Scientist: Which surface does this minibinder cover? The target is the PTS sugar transporter subunit IIB from Fannyhessea vaginae.

Target sequence: MVKILLACSAGMSTSLLVNKMQTYAASKNIDASIEAKPVIEAKRCMNEWDIVLLGPQVRYMCKDFSELADESTCVDVIPPVSYGTMNGEAVVQFALEHLSNVTENK

Starting binder: GRLERVAKRVIELAIEVARKHGFSEEVLREFTRELYKALELYVKNGVTSPEIPADAALMYFLYLLDKAGAKNADEIVEEARRLVDKYMASQ

Colleague: It covers a largely helical patch: target Met12 to Leu16, Pro56 to Arg59, and Pro80 to Thr85. The binder's third helix lies across it, flanked by the second and fourth. Every structure and binding effect here is computed, not measured.

Scientist: Would changing binder Val47 to Leu and Met59 to Phe alter binding?

Colleague: Yes, predicted binding is far weaker. Loop residue Val47 only grazes target Leu16, while Met59, on the third helix, nestles against target Pro56, Gln57 and Tyr83. A rigid ring may fit poorly there, but no reliable complex emerges and either substitution could be responsible.

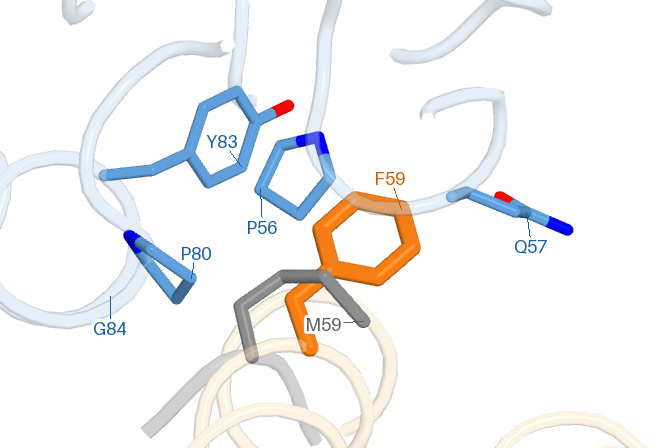
Binder Met59 to Phe near target Pro56, Gln57 and Tyr83, with the old side chain gray, the new orange and target residues blue. Each close-up shows one of several predicted models, with close polar atoms joined by dashes; only those that persist from model to model count as bonds in the text.

Scientist: Do binder Met59 to Asp, Asp74 to Glu and Asp85 to Glu disrupt association?

Colleague: Yes, severely, in the prediction, leaving the pose uncertain. On the fourth helix, Asp74 pairs with target Arg59, while Asp85 has no consistent contact. Burying a charge at binder position 59 is a plausible cost, though it isn't isolated.

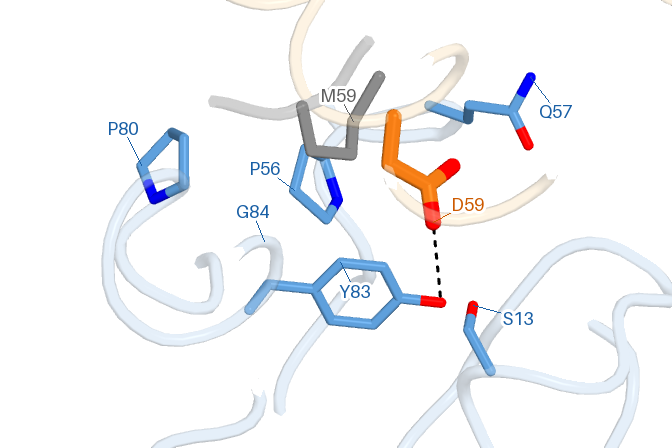
Binder Met59 to Asp near target Pro56, Gln57 and Tyr83.

Scientist: With binder Tyr42 to Gln and Glu78 to Gln, is the variant better, worse or equivalent?

Colleague: Better, as modelled, so it becomes the working design. On the second helix, Gln42 keeps tyrosine's hydrogen bond to the target Gly84 backbone but packs against target Thr85 instead. Binder Asn45 gains hydrogen bonds with target Lys20 and Thr85, and binder Ile52 reaches target Met86. The slimmer side chain may let this edge settle, although position 78, away from the interface, could also contribute.

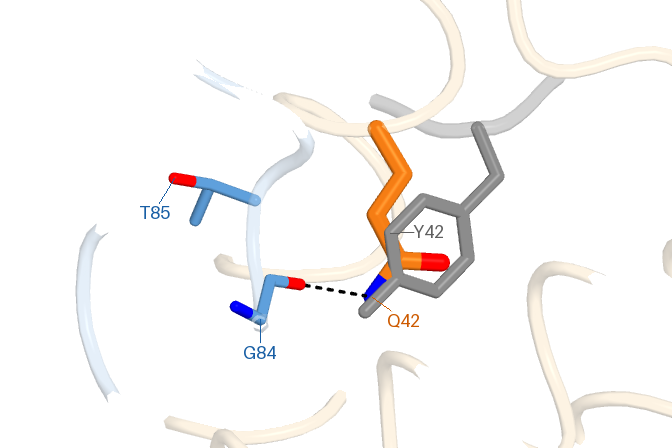
Binder Tyr42 to Gln beside target Gly84 and Thr85.

Scientist: Is binder Leu62 to Ala favourable or unfavourable?

Colleague: It is predicted to be very unfavourable. Leu62, on the third helix, rests against target Arg59 and Pro80. Alanine probably leaves too little nonpolar surface to cover them, and no dependable pose remains.

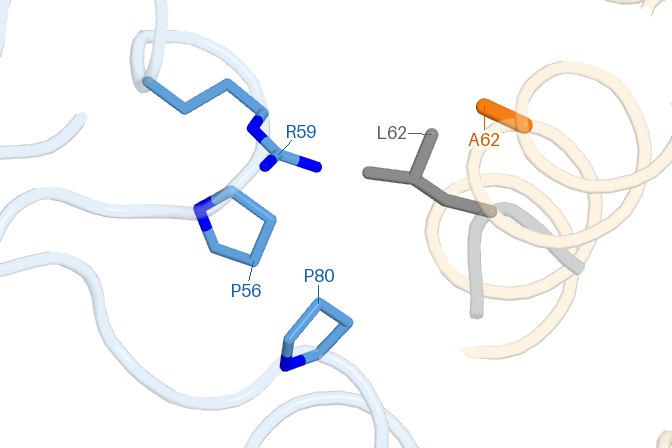
Binder Leu62 to Ala near target Pro56, Arg59 and Pro80.

Scientist: What happens to affinity with binder Leu41 to Lys and Asp66 to Glu?

Colleague: Predicted affinity falls sharply. Lys41, on the second helix, gives up leucine's packing against target Thr85, while Glu66, on the third, keeps the salt bridge to target Arg59. That suggests lost packing matters, though the longer acid may also cost something.

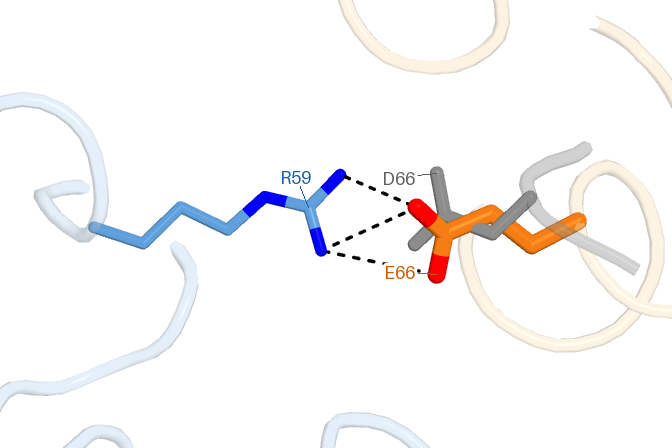
Binder Asp66 to Glu beside target Arg59.

Scientist: Would binder Ala56 to Gly make any difference?

Colleague: Yes, much weaker binding is expected. Alanine's methyl sits against target Gly84. Glycine hardly reaches it, and binder Tyr60 loses that contact too. Because target Gly84 has no side chain, the binder presumably must fill the space. Glycine may also loosen the third helix.

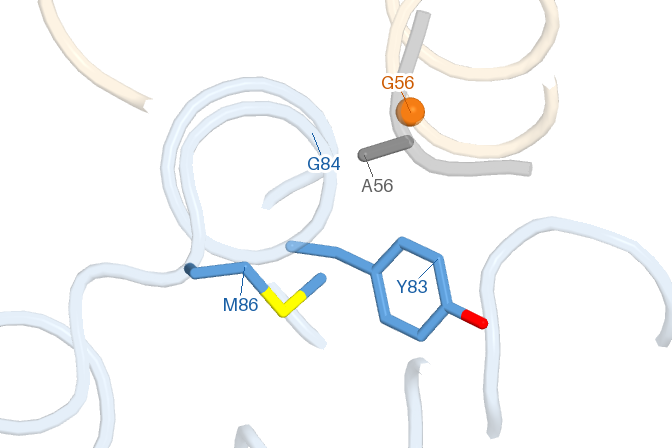
Binder Ala56 to Gly near target Tyr83, Gly84 and Met86.

Scientist: Do binder Asp55 to Leu, Met59 to Tyr and Tyr63 to Met interfere with association?

Colleague: Yes, predicted association suffers badly, with no trustworthy pose. All sit on the third helix. Asp55 hydrogen-bonds to target Ser13, Gln57 and Tyr83, which leucine's side chain cannot do. The variant also replaces Met59's flexible chain and Tyr63's ring against target Pro80 and Val81, so the blame can't be divided.

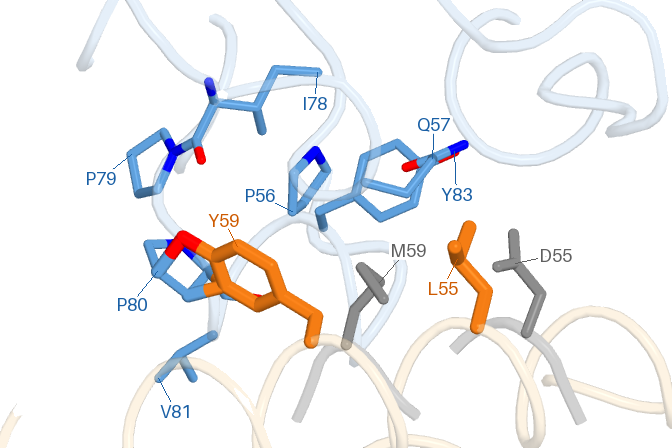
Binder Met59 to Tyr and Asp55 to Leu near target Pro56, Gln57 and Tyr83.

Scientist: How do you rate binder Asn45 to Asp, Asp66 to Glu and Ala73 to Ser?

Colleague: As a worse binder, computationally. Asp45 forms a salt bridge with target Lys20 but loses asparagine's hydrogen bond to the target Thr85 backbone and its packing against target Met86. Binder Gln42 and Ile52 also lose packing there. Glu66 still pairs with target Arg59, which position 73 only brushes either way. The new charge pair apparently doesn't offset the other changes.

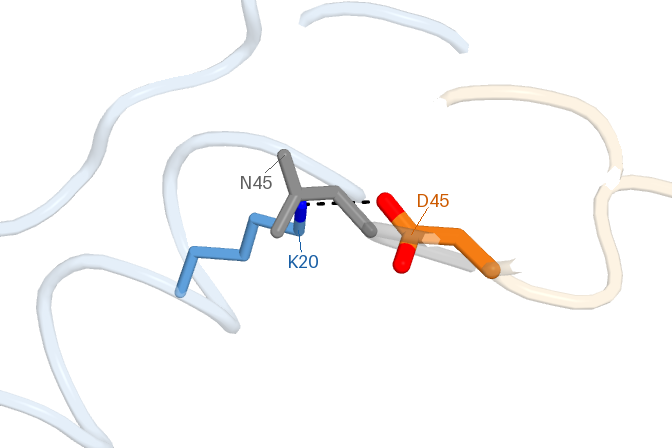
Binder Asn45 to Asp beside target Lys20, with the old binder overlaid on the new pose.

Scientist: Are binder Asn45 to Tyr and Asp66 to Trp favourable?

Colleague: They are strongly unfavourable in the prediction, and the binder's placement becomes unreliable. Bulky rings replace small polar groups: tryptophan cannot form a salt bridge with target Arg59, and tyrosine may crowd target Thr85 and Met86.

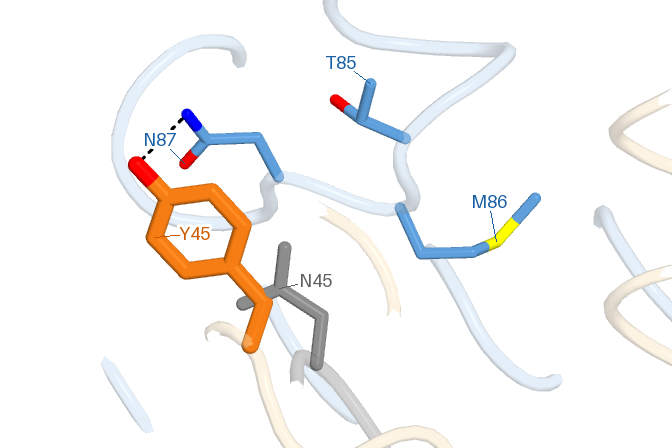
Binder Asn45 to Tyr near target Thr85, Met86 and Asn87.

Scientist: What do binder Ile52 to Val and Tyr63 to Pro do to affinity?

Colleague: Computed affinity drops steeply. The shorter Val52, early in the third helix, keeps target Met12 and Met86 but loses Ser13 and Leu16. Pro63 keeps target Pro80 but loses Val81, and binder Leu62 slips off that proline. Proline may also distort the helix.

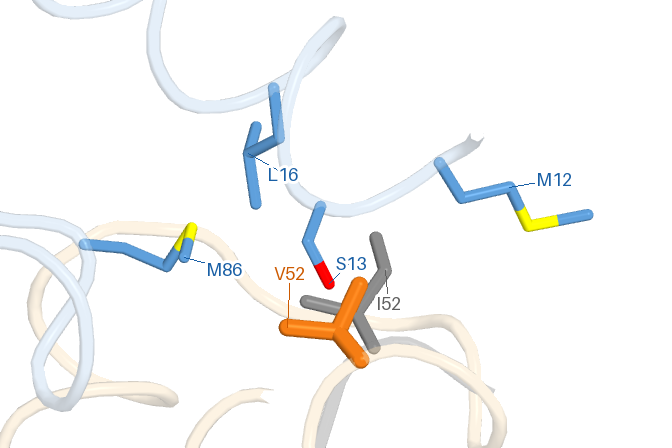
Binder Ile52 to Val among target Met12, Ser13, Leu16 and Met86.

Scientist: Would binder Ile52 to Leu, Leu62 to Gln and Gln78 to Ser change binding?

Colleague: Yes, it is predicted to be far weaker, without a convincing pose. Leucine branches differently from the isoleucine against target Met12 and Leu16, and glutamine puts a polar group by target Pro80. Either could hurt, while Gln78 has no regular target contact to lose.

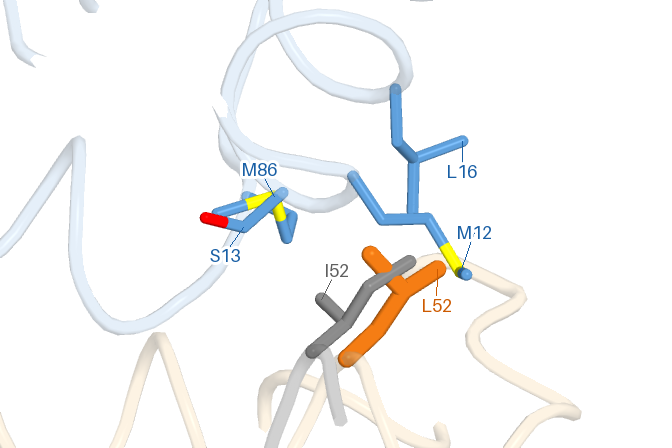
Binder Ile52 to Leu among target Met12, Ser13, Leu16 and Met86.

Scientist: Does binder Pro53 to Ala disrupt association?

Colleague: No, predicted association improves, and Ala53 joins the working design. Neither residue consistently touches the target, so contacts don't explain it. Alanine may steady the third helix between binder Ile52 and Asp55.

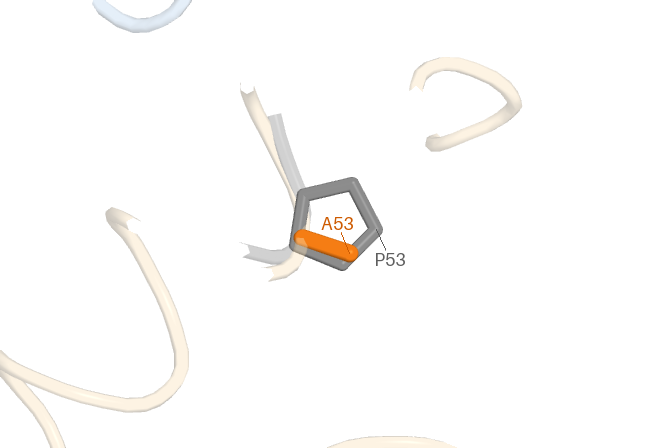
Binder Pro53 to Ala, with no target residue close enough to draw.

Scientist: Better, worse or equivalent with binder Ala56 to Asp and Tyr63 to Met?

Colleague: Far worse, as modelled, with no reliable complex. Aspartate probably forces bulk and charge against target Gly84, while methionine lacks the broad ring that covers target Pro80 and Val81. Their separate effects are unknown.

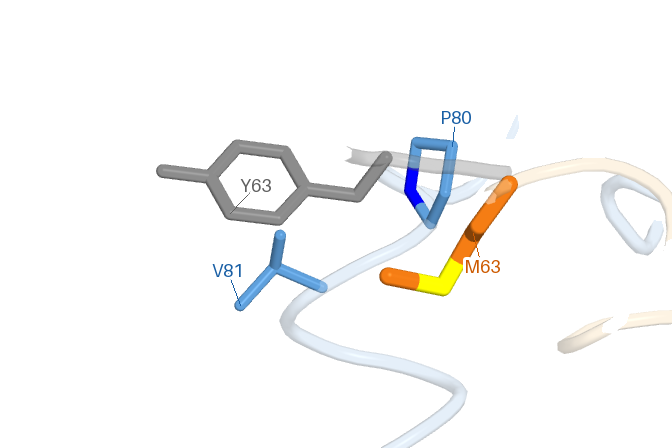
Binder Tyr63 to Met beside target Pro80 and Val81.

Scientist: Are binder Leu39 to Phe, Ser49 to Lys and Asp74 to Leu favourable or unfavourable?

Colleague: Favourable, by prediction, and all enter the working design. Loop residue Lys49 gains packing against target Met12, presumably through its hydrocarbon stem. Leu74 trades the salt bridge with target Arg59 for packing against target Gln57. Binder Leu62 gains target Pro56, while binder Asp55 loses its hydrogen bond to target Gln57. Position 39 stays off the interface. Added packing may outweigh the polar losses, but no single substitution can take the credit.

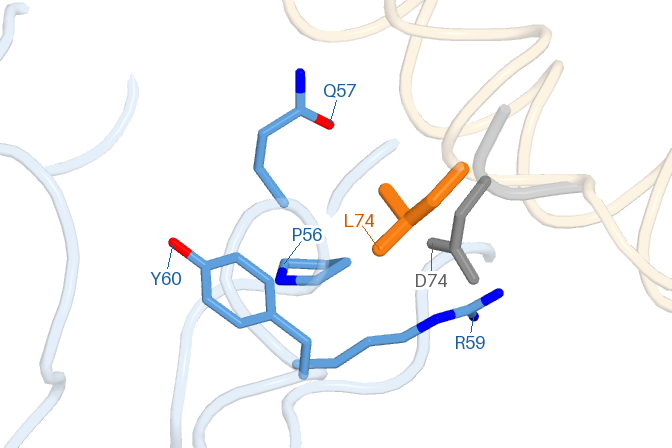
Binder Asp74 to Leu near target Pro56, Gln57, Arg59 and Tyr60.

Scientist: How does affinity respond to binder Gly46 to Ile, Leu74 to Ile and Arg81 to Ala?

Colleague: Predicted affinity falls greatly. Ile46 presses on target Lys20 and Met86, where the loop glycine only skims Leu16 and Lys20. Meanwhile binder Leu41 loses its packing, and Gln42 and Asn45 lose hydrogen bonds to target Gly84 and Lys20, suggesting the bulk displaces the second helix. Ile74 shifts from target Gln57 to Arg59, and position 81 has no steady contact either way.

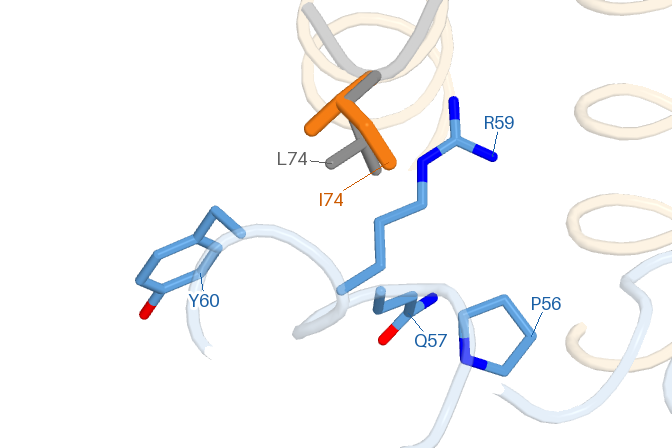
Binder Leu74 to Ile near target Pro56, Gln57, Arg59 and Tyr60.

Scientist: Would binder Tyr60 to Leu affect binding?

Colleague: Yes, it is expected to be much weaker. This third-helix tyrosine spans target Val81, Gly84 and Thr85, whereas leucine reaches only Val81. Binder Lys49 and Glu51 also lose target Met12, and binder Asp55 loses its hydrogen bond to target Tyr83. The ring may therefore help seat the whole helix.

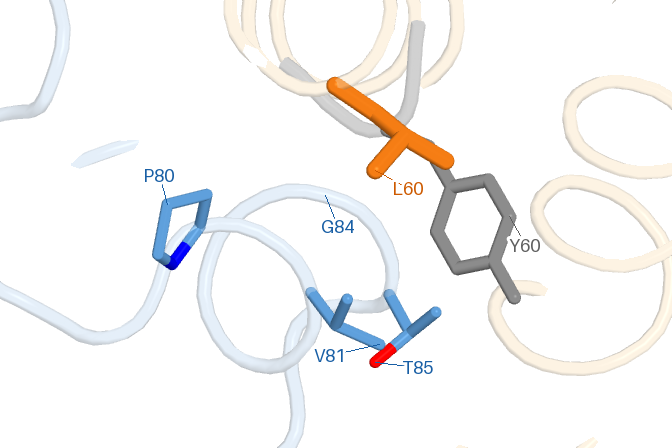
Binder Tyr60 to Leu near target Pro80, Val81, Gly84 and Thr85.

Scientist: Which design comes out best?

Colleague: The one carrying Phe39, Gln42, Lys49, Ala53, Leu74 and Gln78. It is predicted to bind far better than the start, with a confidently modelled interface.

Final binder: GRLERVAKRVIELAIEVARKHGFSEEVLREFTRELYKAFELQVKNGVTKPEIAADAALMYFLYLLDKAGAKNALEIVQEARRLVDKYMASQ

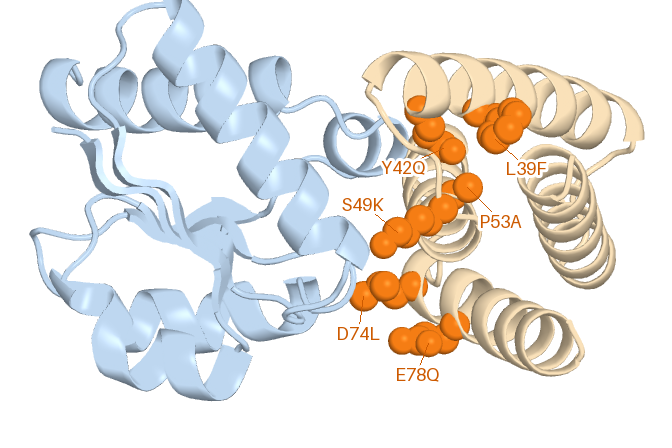
The final complex, with the target pale blue, the binder pale orange and side chains that differ from the start as orange spheres.

Scientist: So what does this target want from a binder?

Colleague: The predictions favor a closely fitted third helix. Single substitutions support a small methyl at binder position 56 against target Gly84, a broad ring at 60, a substantial nonpolar side chain at 62, and alanine over proline at 53.

Combined substitutions suggest, less firmly, branched Ile52 by target Met12 and Leu16, hydrogen-bonding Asp55 by target Ser13 and Tyr83, flexible Met59 by target Pro56, aromatic Tyr63 over target Pro80 and Val81, and acidic Asp66 facing target Arg59. At the edges, they favor binder Leu41 and the neutral amides Gln42 and Asn45 along target Gly84 to Met86, with packing from binder Lys49 and Leu74. They disfavor shrinking the central side chains, putting charge at packing positions, and adding bulk at binder positions 45 and 46.